Interviewer: The target is a peptidase from a viral metagenome, and the sequence shown may be only one domain of it. The binder is a 92-residue minibinder. Here are both chains before any mutation, each numbered from its first residue.
Target: MQIVTKQGVWIAVVNDWFLWFCKCLDEVWERWGNTPTITSAADGKHMEGSFHYINQAWDLRVWGLRDPAAMAKDLKEKLEEDGNEWRVLFGDEWHRDHMHVEVHPK
Starting design: MKTYEVMFLLSDFAKEEARKDPEFLAQLLKAAARMGKGSSEEDKEKYKRVLDRFKEKYGVKEEDVENLARFFNVSPERALLNVMIKRGGNEL

Folding the sequences together gives this model.
């Protein structure tokens, strides 16, 4: 199973955090039996100061996922194995229709 | 091979080549014709040699290149180079 990008997604930088994100995303989504889809990276319009604009955040499709809330929790746990703080946001007022992932390096 | 695994291999390959030749990335960017549309025949050949070395070293298949092209929404020819030219930070 391959990670898929939505049309128009712009991966502006392939940094080590992005590569780690892809690895963890693949492993977790595979366990749940879903294909992971990246829906935004550096593209689109986000708030000023958004981690998207510094290549430290990525959005994921949530529709069709087996259990988005559980998958978000699993993804955060896996991502944090690298020793950094990761935020995986889903289910609040601003993240109903997507999952937002960002890294806060130590 | 998974697309992120190809990206890891390309990143490692680029670091190795840059250590051997400090001008590697600059020459690669020039050959990829980002500065001008019509790369010279010499630049195209250097480009092809770099890509061929990568593919031979890691056993990368046409399907893997096609998957990477779809991931970045670029042509298959540019797919392998896209990772190397978009490598962030100061590791290269």
């Amino acid at each position: 199973m391959q990670i898929v990008t939505k049309q128009g997604v712009w991966i502006a930088v392939v940094n080590d955090w992005f590569l780690w994100f892809c690895k963890c995303l693949d492993e977790v989504w595979e366990r749940w039996g879903n294909t992971p889809t990246i829906t935004s990276a550096a593209d689109g319009k986000h708030m000023e100061g958004s981690f998207h604009y510094i290549n430290q955040a990525w959005d994921l499709r949530v529709w069709g996922l087996r259990d988005p809330a559980a998958m978000a929790k699993d993804l955060k746990e896996k991502l944090e194995e690298d020793g950094n703080e990761w935020r995986v946001l889903f289910g609040d007022e601003w993240h109903r229709d997507h999952m937002h992932v960002e890294v806060h390096p130590k | 091979m998974k697309t992120y695994e190809v990206m890891f291999l390309l990143s490692d390959f680029a670091k190795e080549e840059a250590r051997k030749d400090p001008e590697f990335l600059a020459q690669l960017l020039k050959a990829a014709a980002r500065m001008g549309k019509g790369s010279s025949e010499e630049d195209k050949e250097k480009y092809k040699r770099v890509l061929d070395r990568f593919k031979e070293k890691y056993g990368v298949k046409e399907e893997d290149v096609e998957n990477l092209a779809r991931f970045f929404n670029v042509s298959p020819e540019r797919a392998l180079l896209n990772v190397m030219i978009k490598r962030g930070g100061n590791e290269l």
Which surface of the target does the binder cover?

Designer: It covers the start of the target chain, the loop around Ile11 to Asn15, and the helical stretch from Asp16 to Glu30. This surface is mostly greasy, with Ile3, Ile11, Val14, Phe18 and Leu19, but it has an acidic edge at Asp26 and Glu30. The binder's helix 1 brings Tyr4, Met7 and Phe8 to the target's helical part, while its helix 4 brings Phe71 and Phe72 to the loops. The binder's Lys2 forms salt bridges, which are attractions between opposite charges, with the target's Asp26 and Glu30. All structures and binding outcomes discussed here come from a structure prediction model, not from laboratory measurement.

Interviewer: Start with T3M + V83I. What do those binder residues do beforehand?

Designer: Thr3, at the start of helix 1, hydrogen-bonds to the target's Gln2 through both its backbone and its side chain. Val83, in helix 5, only grazes the target's Val14. Predicted affinity decreases sharply, and the working design stays unchanged. The model no longer settles on a dependable arrangement, so there are no new contacts to read. The old contacts don't show which mutation is responsible.

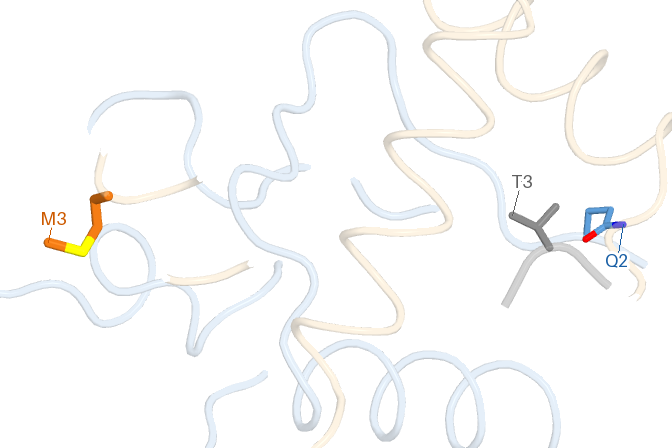
The mutation T3M at the target's Gln2, with the old side chain gray, the new one orange and the target blue, laid onto the earlier design's pose. Only one of the repeated predictions is pictured each time, with dashes for its possible hydrogen bonds; the text follows the consensus of the predictions, so the two can differ.

Interviewer: Next is F72N + E91Y. What is at stake there?

Designer: Phe72, in helix 4, rests against the target's Ile11 and Val14. Glu91, in the loop at the binder's end, has no steady target contact. The calculation strongly disfavors this mutant, so it is not carried forward. Again the predicted binding arrangement is lost. A likely reason is that asparagine puts a polar side chain where an aromatic ring met two greasy residues, though E91Y may contribute.

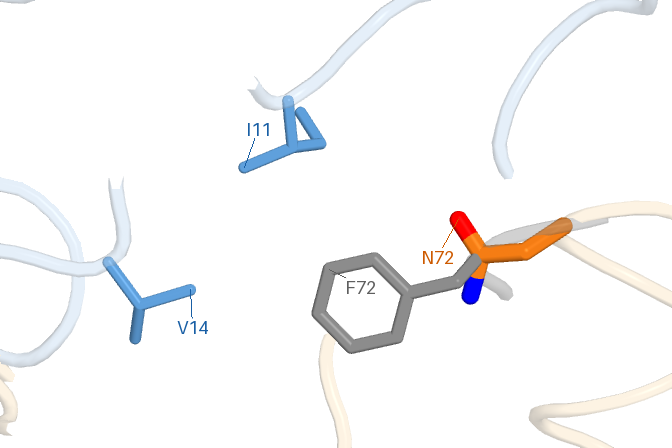
The mutation F72N near the target's Ile11 and Val14, laid onto the earlier design's pose.

Interviewer: V83I returns, now as V83I + E91Q. Does the new partner matter?

Designer: The starting contacts are the same: Val83 makes slight contact with the target's Val14, and Glu91 has no lasting one. This mutant also underperforms badly in silico, and the working design stands. No trustworthy pose remains. V83I is common to both failed pairs, which casts suspicion on it, but isoleucine is as greasy as valine and only slightly larger, so the contacts leave the size of the loss unexplained.

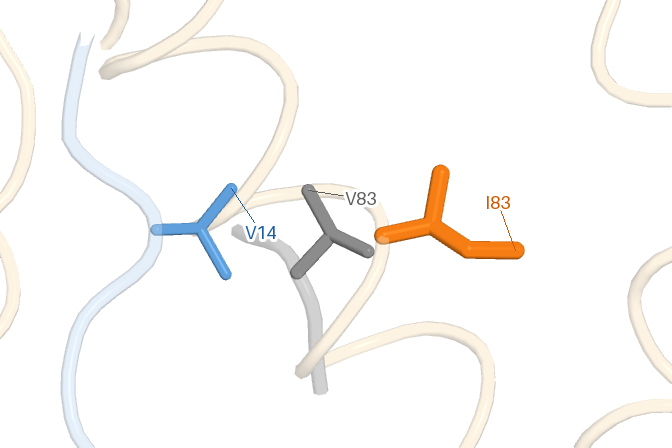
The mutation V83I near the target's Val14, laid onto the earlier design's pose.

Interviewer: What about A14I, a single mutation in helix 1?

Designer: Ala14 has no steady contact with the target. The mutation is predicted to be beneficial, and A14I joins the working design. Ile14 doesn't touch the target either. Elsewhere, the binder's Phe71 now also packs against the target's Ile11, Arg87 against Val14 and Asn90 against Val13. The larger, greasier side chain may act indirectly, through the binder's own packing, but the contacts can't confirm that.

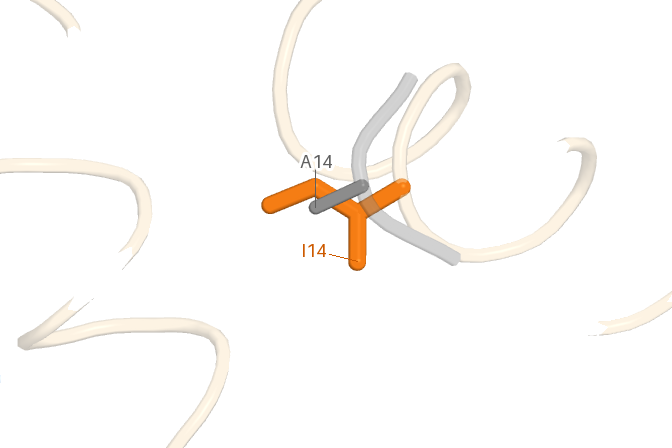
The mutation A14I in helix 1 of the binder, with no target residue close enough to draw.

Interviewer: M7N is also a single mutation in helix 1. What does Met7 touch?

Designer: In the current working design, it nestles against the target's Val14, Phe18 and Leu19. The modelled interface deteriorates severely with asparagine, and the mutation is dropped. No reliable pose is left to inspect. Since nothing else changes, the loss belongs to this position, probably because a polar amide replaces a greasy side chain on a greasy patch.

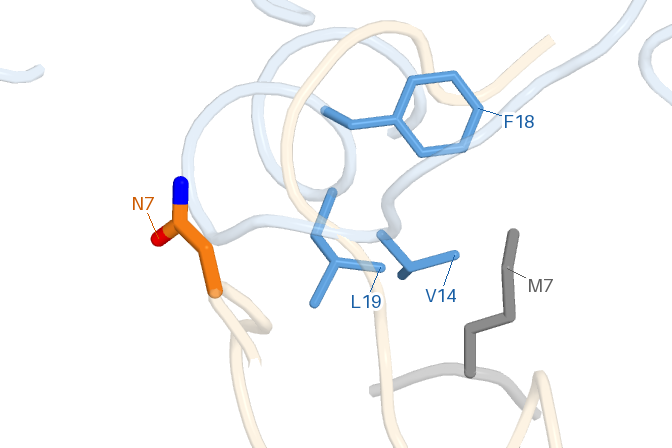
The mutation M7N near the target's Val14, Phe18 and Leu19, laid onto the earlier design's pose.

Interviewer: Now G38N + Y47F. Are these at the interface?

Designer: No. Gly38 is in a loop, Tyr47 is in helix 3, and neither has a steady target contact. Even so, predicted affinity increases, and both mutations enter the working design. Asn38 and Phe47 remain clear of the target, so any benefit is presumably indirect. The contacts offer no explanation, and the pair can't be split into separate contributions.

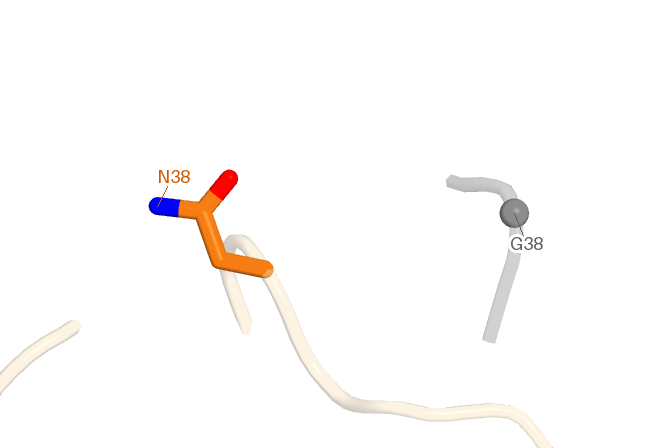
The mutation G38N in a binder loop, with the old binder laid onto the new pose and no target residue near enough to draw.

Interviewer: K48Q sits right beside that last change. What does removing the lysine do?

Designer: Lys48, in helix 3, makes no steady contact with the target. The calculation is indifferent: the mutant performs about as well as the working design, which stays as it is. Gln48 is also away from the target. Losing a positive charge here probably matters little because no target partner is close by.

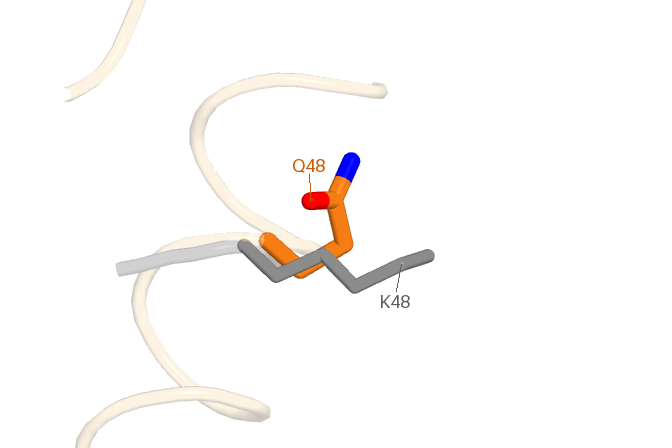
The mutation K48Q in helix 3 of the binder, with no target residue close enough to draw.

Interviewer: F8R + P76K adds two positive charges. Where do they go?

Designer: Phe8, in helix 1, packs on the target's Leu19 and Lys23, while Pro76, in helix 5, has no steady target contact. Predicted affinity falls steeply, so neither mutation is kept. Arg8 retains only a slight touch on Leu19. The binder's Lys2 gains a hydrogen bond to the backbone of the target's Met1 but loses its salt bridge with Glu30, and Phe71 no longer packs on Ile11 and Ile38. A charged side chain probably suits the greasy Leu19 poorly, but P76K could share the blame.

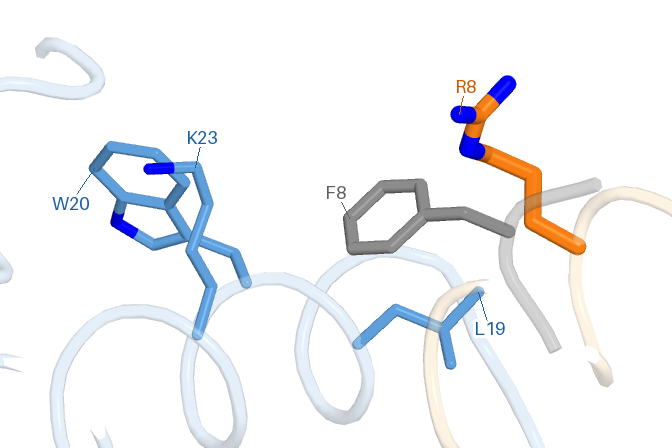
The mutation F8R near the target's Leu19, Trp20 and Lys23.

Interviewer: Then Y4K + K86Y, a tyrosine lost in one place and gained in another?

Designer: Tyr4, in helix 1, packs on the target's Cys22, Lys23 and Asp26. Lys86, in helix 5, packs along Ile11, Ala12 and Val14; its side chain hydrogen-bonds to the backbone of Ile11, and its own backbone bonds to that of Val14. This mutant is heavily disfavored by the calculation, and the working design doesn't change. No dependable pose survives. Lys4 would bring a positive charge near the target's Lys23, and Tyr86 can't supply lysine's charge; either could hurt, and the pair doesn't say which.

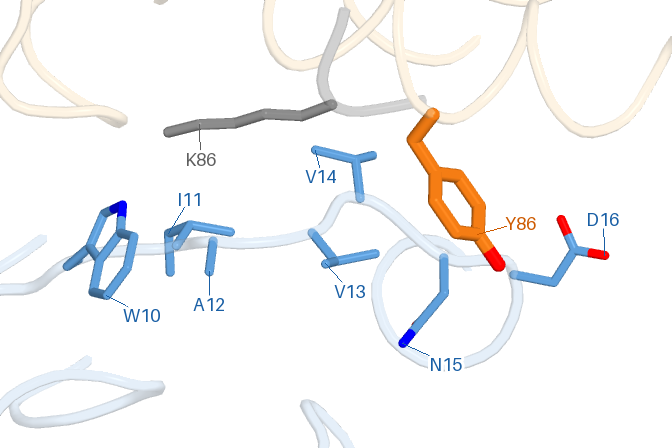
The mutation K86Y near the target's Trp10, Ile11, Ala12, Val13, Val14, Asn15 and Asp16.

Interviewer: Here is P76K by itself. What does that isolate?

Designer: It tests Pro76 without the change at Phe8. Pro76 has no steady target contact. The mutation is predicted to be deleterious, though less drastically than the earlier pair, and it is rejected. Lys76 stays off the target too, so the contacts don't explain the loss. The comparison suggests that F8R accounted for much of the earlier pair's larger drop.

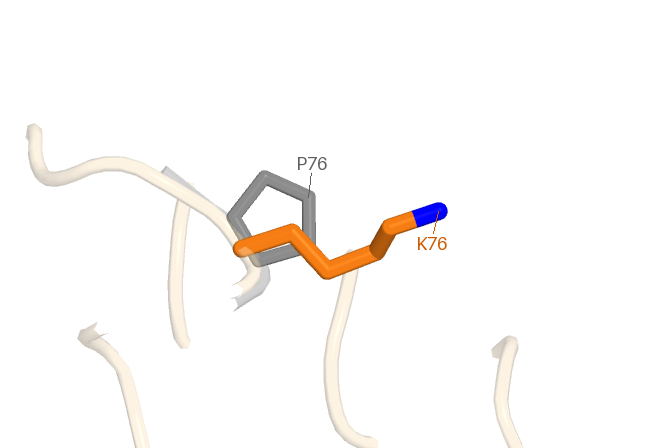
The mutation P76K in helix 5 of the binder, with no target residue close enough to draw.

Interviewer: S11A + S39I takes away two serines. What were they doing?

Designer: Ser11, in helix 1, lightly brushes the target's Leu19, and Ser39, in a loop, has no steady target contact. The mutant outperforms the working design in silico and replaces it. Ala11 touches Leu19 as lightly as before, and Ile39 remains away from the target. Losing a polar hydroxyl beside leucine may help, but S39I could be just as important.

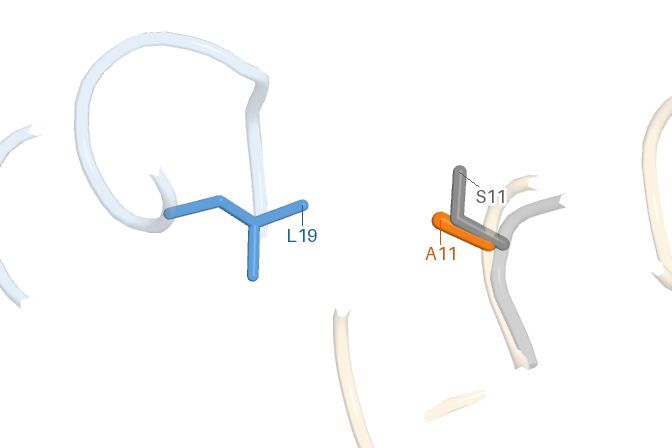
The mutation S11A near the target's Leu19.

Interviewer: K2R + M7T revisits Met7. What do the two residues contact now?

Designer: Lys2 packs on the target's Asp26 and forms salt bridges with Asp26 and Glu30. Met7 packs on Phe18 and Leu19. The modelled interface deteriorates, and the working design is retained. Arg2 keeps all of Lys2's contacts, but Thr7 reaches only Leu19, and the binder's Phe8 loses Lys23. The smaller, more polar threonine is the likelier problem, since the positive charge at position 2 is preserved.

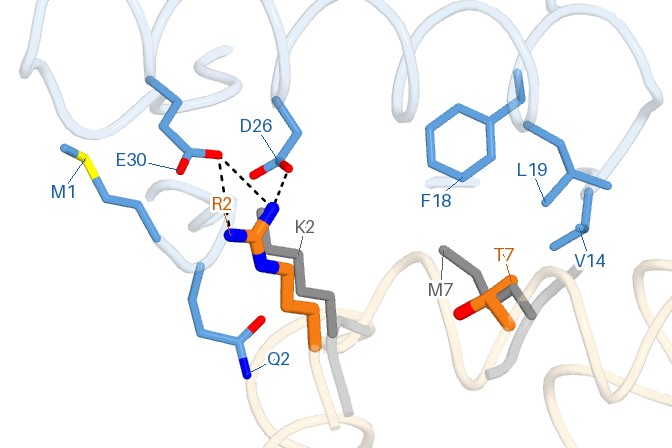
The mutations K2R and M7T near the target's Met1, Gln2, Val14, Phe18, Leu19, Asp26 and Glu30.

Interviewer: K15R + R87M swaps one arginine in and another out. What does Arg87 do?

Designer: Arg87, in helix 5, makes a salt bridge with the target's Asp16, and its side chain hydrogen-bonds to the backbone of Val14. Lys15, in helix 1, has no steady target contact. The combination is predicted to be neutral, so the working design stays put. Arg15 now forms a salt bridge with Asp16, while Met87 packs on Val14. One positive charge may be standing in for the other.

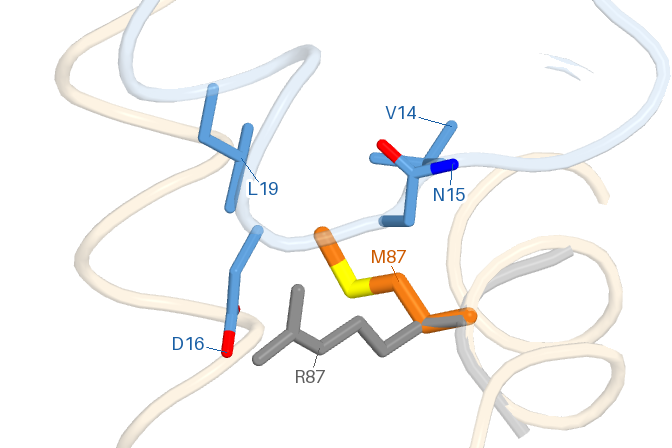
The mutation R87M near the target's Val14, Asn15, Asp16 and Leu19.

Interviewer: K86Y comes back in F71T + K86Y. What does Phe71 contribute?

Designer: Phe71, in helix 4, packs on the target's Ile3, Thr5, Ile11, Phe18 and Ile38, and its backbone hydrogen-bonds to Thr5. Lys86 keeps its bonds to Ile11 and Val14 and now packs on Val13 as well. The pair sharply underperforms in silico and is discarded. Thr71 keeps the backbone bond and adds a side-chain bond to the backbone of Ile3, but its packing shrinks to Ile3. Tyr86 packs only on Ala12 and Val13, and the binder's Asn67 gains contact with Gln2. Both positions lose contacts, so neither can be singled out.

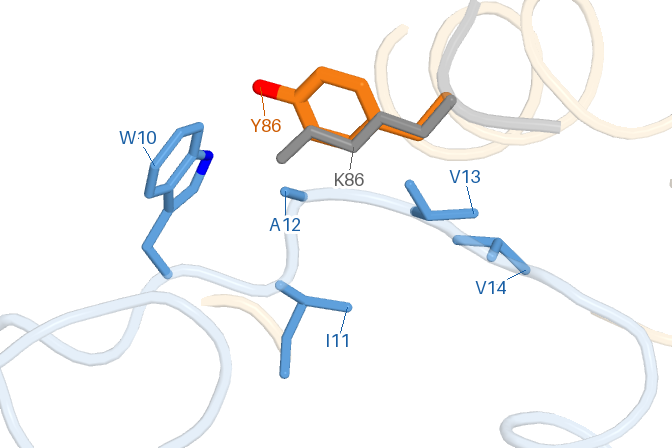
The mutation K86Y near the target's Trp10, Ile11, Ala12, Val13 and Val14.

Interviewer: Try F8R + K86V. Could arginine at position 8 find a partner this time?

Designer: Phe8 starts against the target's Leu19 and Lys23, with Lys86 bonded to the loop as before. Predicted affinity plummets, and the working design is untouched. Arg8 does find a salt bridge with Asp16, but Val86 has no steady target contact. The whole pose shifts: Arg87 loses its bonds to Asp16 and Val14, although Tyr4 gains a hydrogen bond to Asp26. The new salt bridge evidently doesn't compensate for what the pair loses.

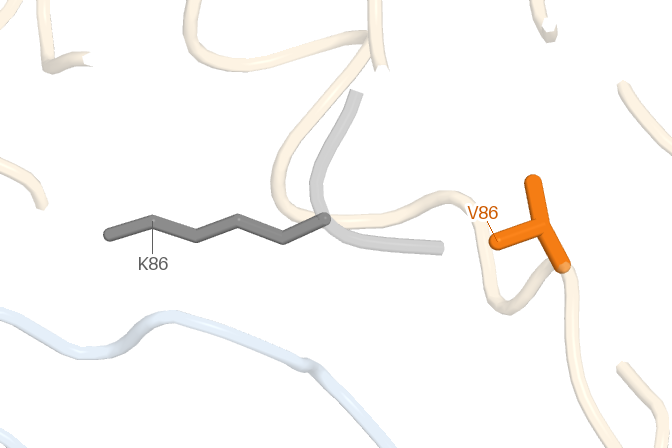
The mutation K86V in helix 5, with the old binder laid onto the new pose and no target residue near enough to draw.

Interviewer: T3I puts a greasy residue at position 3. What happens to the bonds with the target's Gln2?

Designer: Thr3 makes two kinds, one through its backbone and one through its side chain. The change is predicted to be neutral, and threonine stays in the working design. Ile3 keeps the backbone bond but loses the side-chain one, while the binder's Asn67 now packs on Gln2. The side-chain bond therefore seems dispensable here, perhaps because the backbone bond remains.

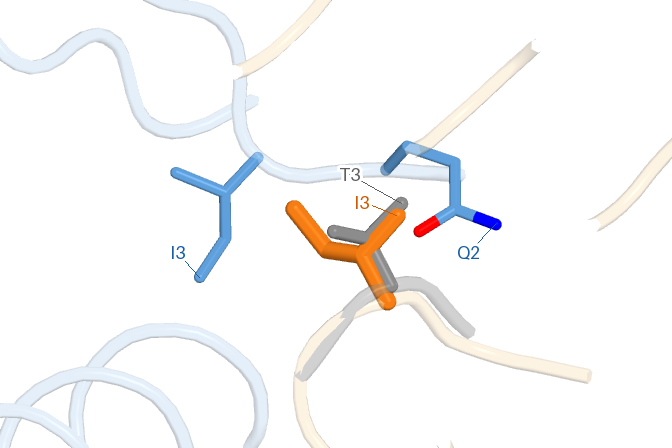
The mutation T3I near the target's Gln2 and Ile3.

Interviewer: What about F72Y + E91Q, two positions seen before?

Designer: Phe72 packs on the target's Ile11 and Val14. Glu91 now packs on Asn15, with its negative charge close to that of Asp16. The calculation sees no meaningful difference, so the mutant isn't adopted. Tyr72 keeps both of Phe72's contacts, and Gln91 just grazes Asp16. Keeping an aromatic ring at position 72 probably preserves the packing that asparagine could not.

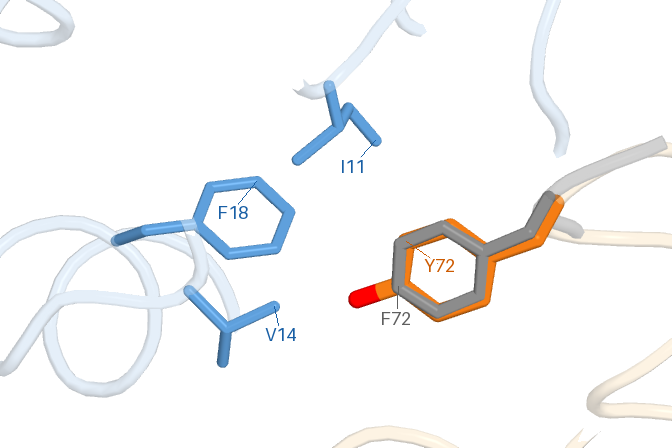
The mutation F72Y near the target's Ile11, Val14 and Phe18.

Interviewer: And Y4W + F71I, which alters two large contact residues at once?

Designer: Tyr4 packs on the target's Cys22, Lys23 and Asp26; Phe71 covers Ile3, Thr5, Ile11, Phe18 and Ile38. Predicted affinity holds level, and the working design remains. Trp4 keeps Tyr4's contacts and adds a hydrogen bond to Asp26. Ile71 keeps only Ile3, Thr5 and the backbone bond, while the binder's Met7 gains Cys22. Gains at one position may offset losses at the other, as both new residues remain largely greasy.

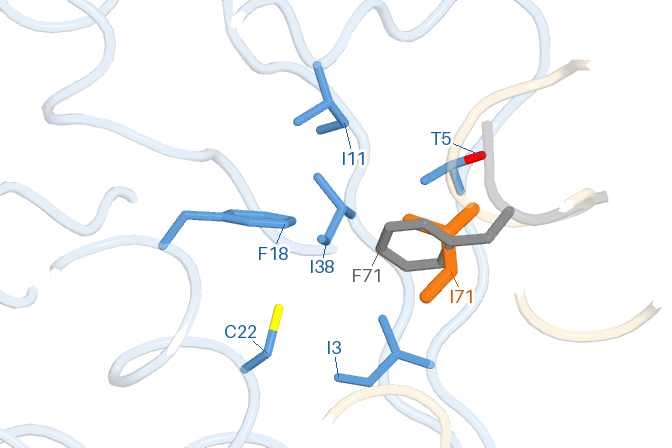
The mutation F71I near the target's Ile3, Thr5, Ile11, Phe18, Cys22 and Ile38.

Interviewer: Now F8W + N90F. What changes around Phe8?

Designer: Phe8 packs on the target's Leu19 and Lys23, and Asn90, in helix 5, packs on Val13. The pair comes out level with the working design, which is kept. Trp8 holds both contacts and adds Trp20, while Phe90 still packs on Val13. Position 8 seems to accept another aromatic side chain, consistent with its greasy surroundings.

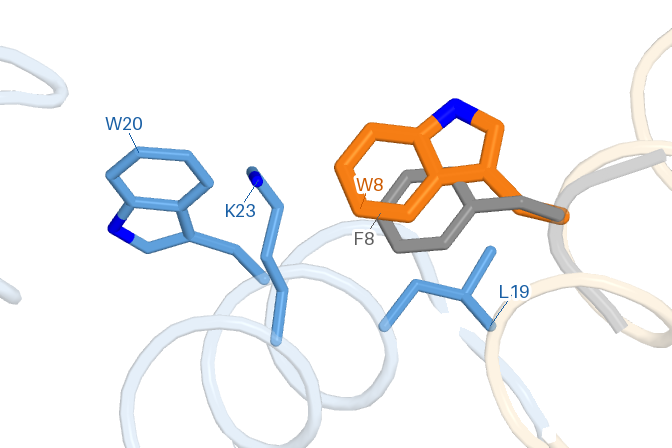
The mutation F8W near the target's Leu19, Trp20 and Lys23.

Interviewer: Which design is best overall?

Designer: The one carrying A14I, G38N + Y47F and S11A + S39I. It is predicted to bind far better than the starting design.
Final design: MKTYEVMFLLADFIKEEARKDPEFLAQLLKAAARMGKNISEEDKEKFKRVLDRFKEKYGVKEEDVENLARFFNVSPERALLNVMIKRGGNEL

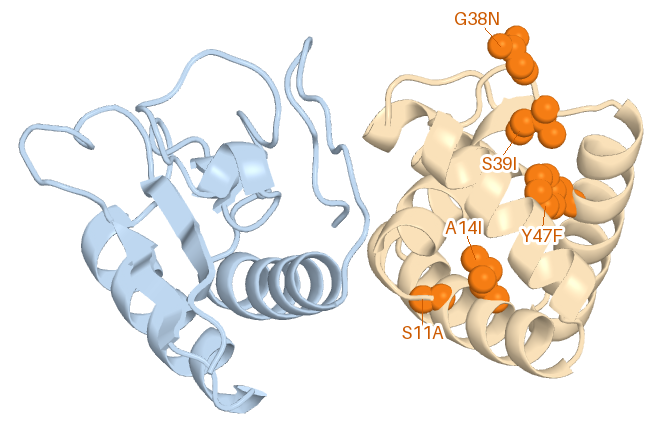
The whole final complex, with the target pale blue, the binder pale orange and the side chains that differ from the start shown as orange spheres.

Interviewer: What does this target want from a binder?

Designer: The predictions favor a greasy side chain at position 7, where asparagine fails alone and threonine does worse in a pair. They favor aromatic rings at 8 and 72, where tryptophan and tyrosine, respectively, are tolerated. Position 4 accepts tyrosine or tryptophan, and position 71 suits phenylalanine, with isoleucine acceptable alongside Y4W. Lysine at 86 looks valuable, since every pair replacing it fares far worse, though it is never tested alone.

A positive charge at position 2 suits the target's Asp26 and Glu30, and one from position 87 or 15 can meet Asp16. Position 3 tolerates losing its side-chain bond to Gln2.

The predictions advise against polar or charged replacements on the greasy patch, against P76K, and, more tentatively, against V83I. The improvements all involve residues with little or no target contact, so positions outside the interface deserve testing too, even when the contacts can't explain why they help.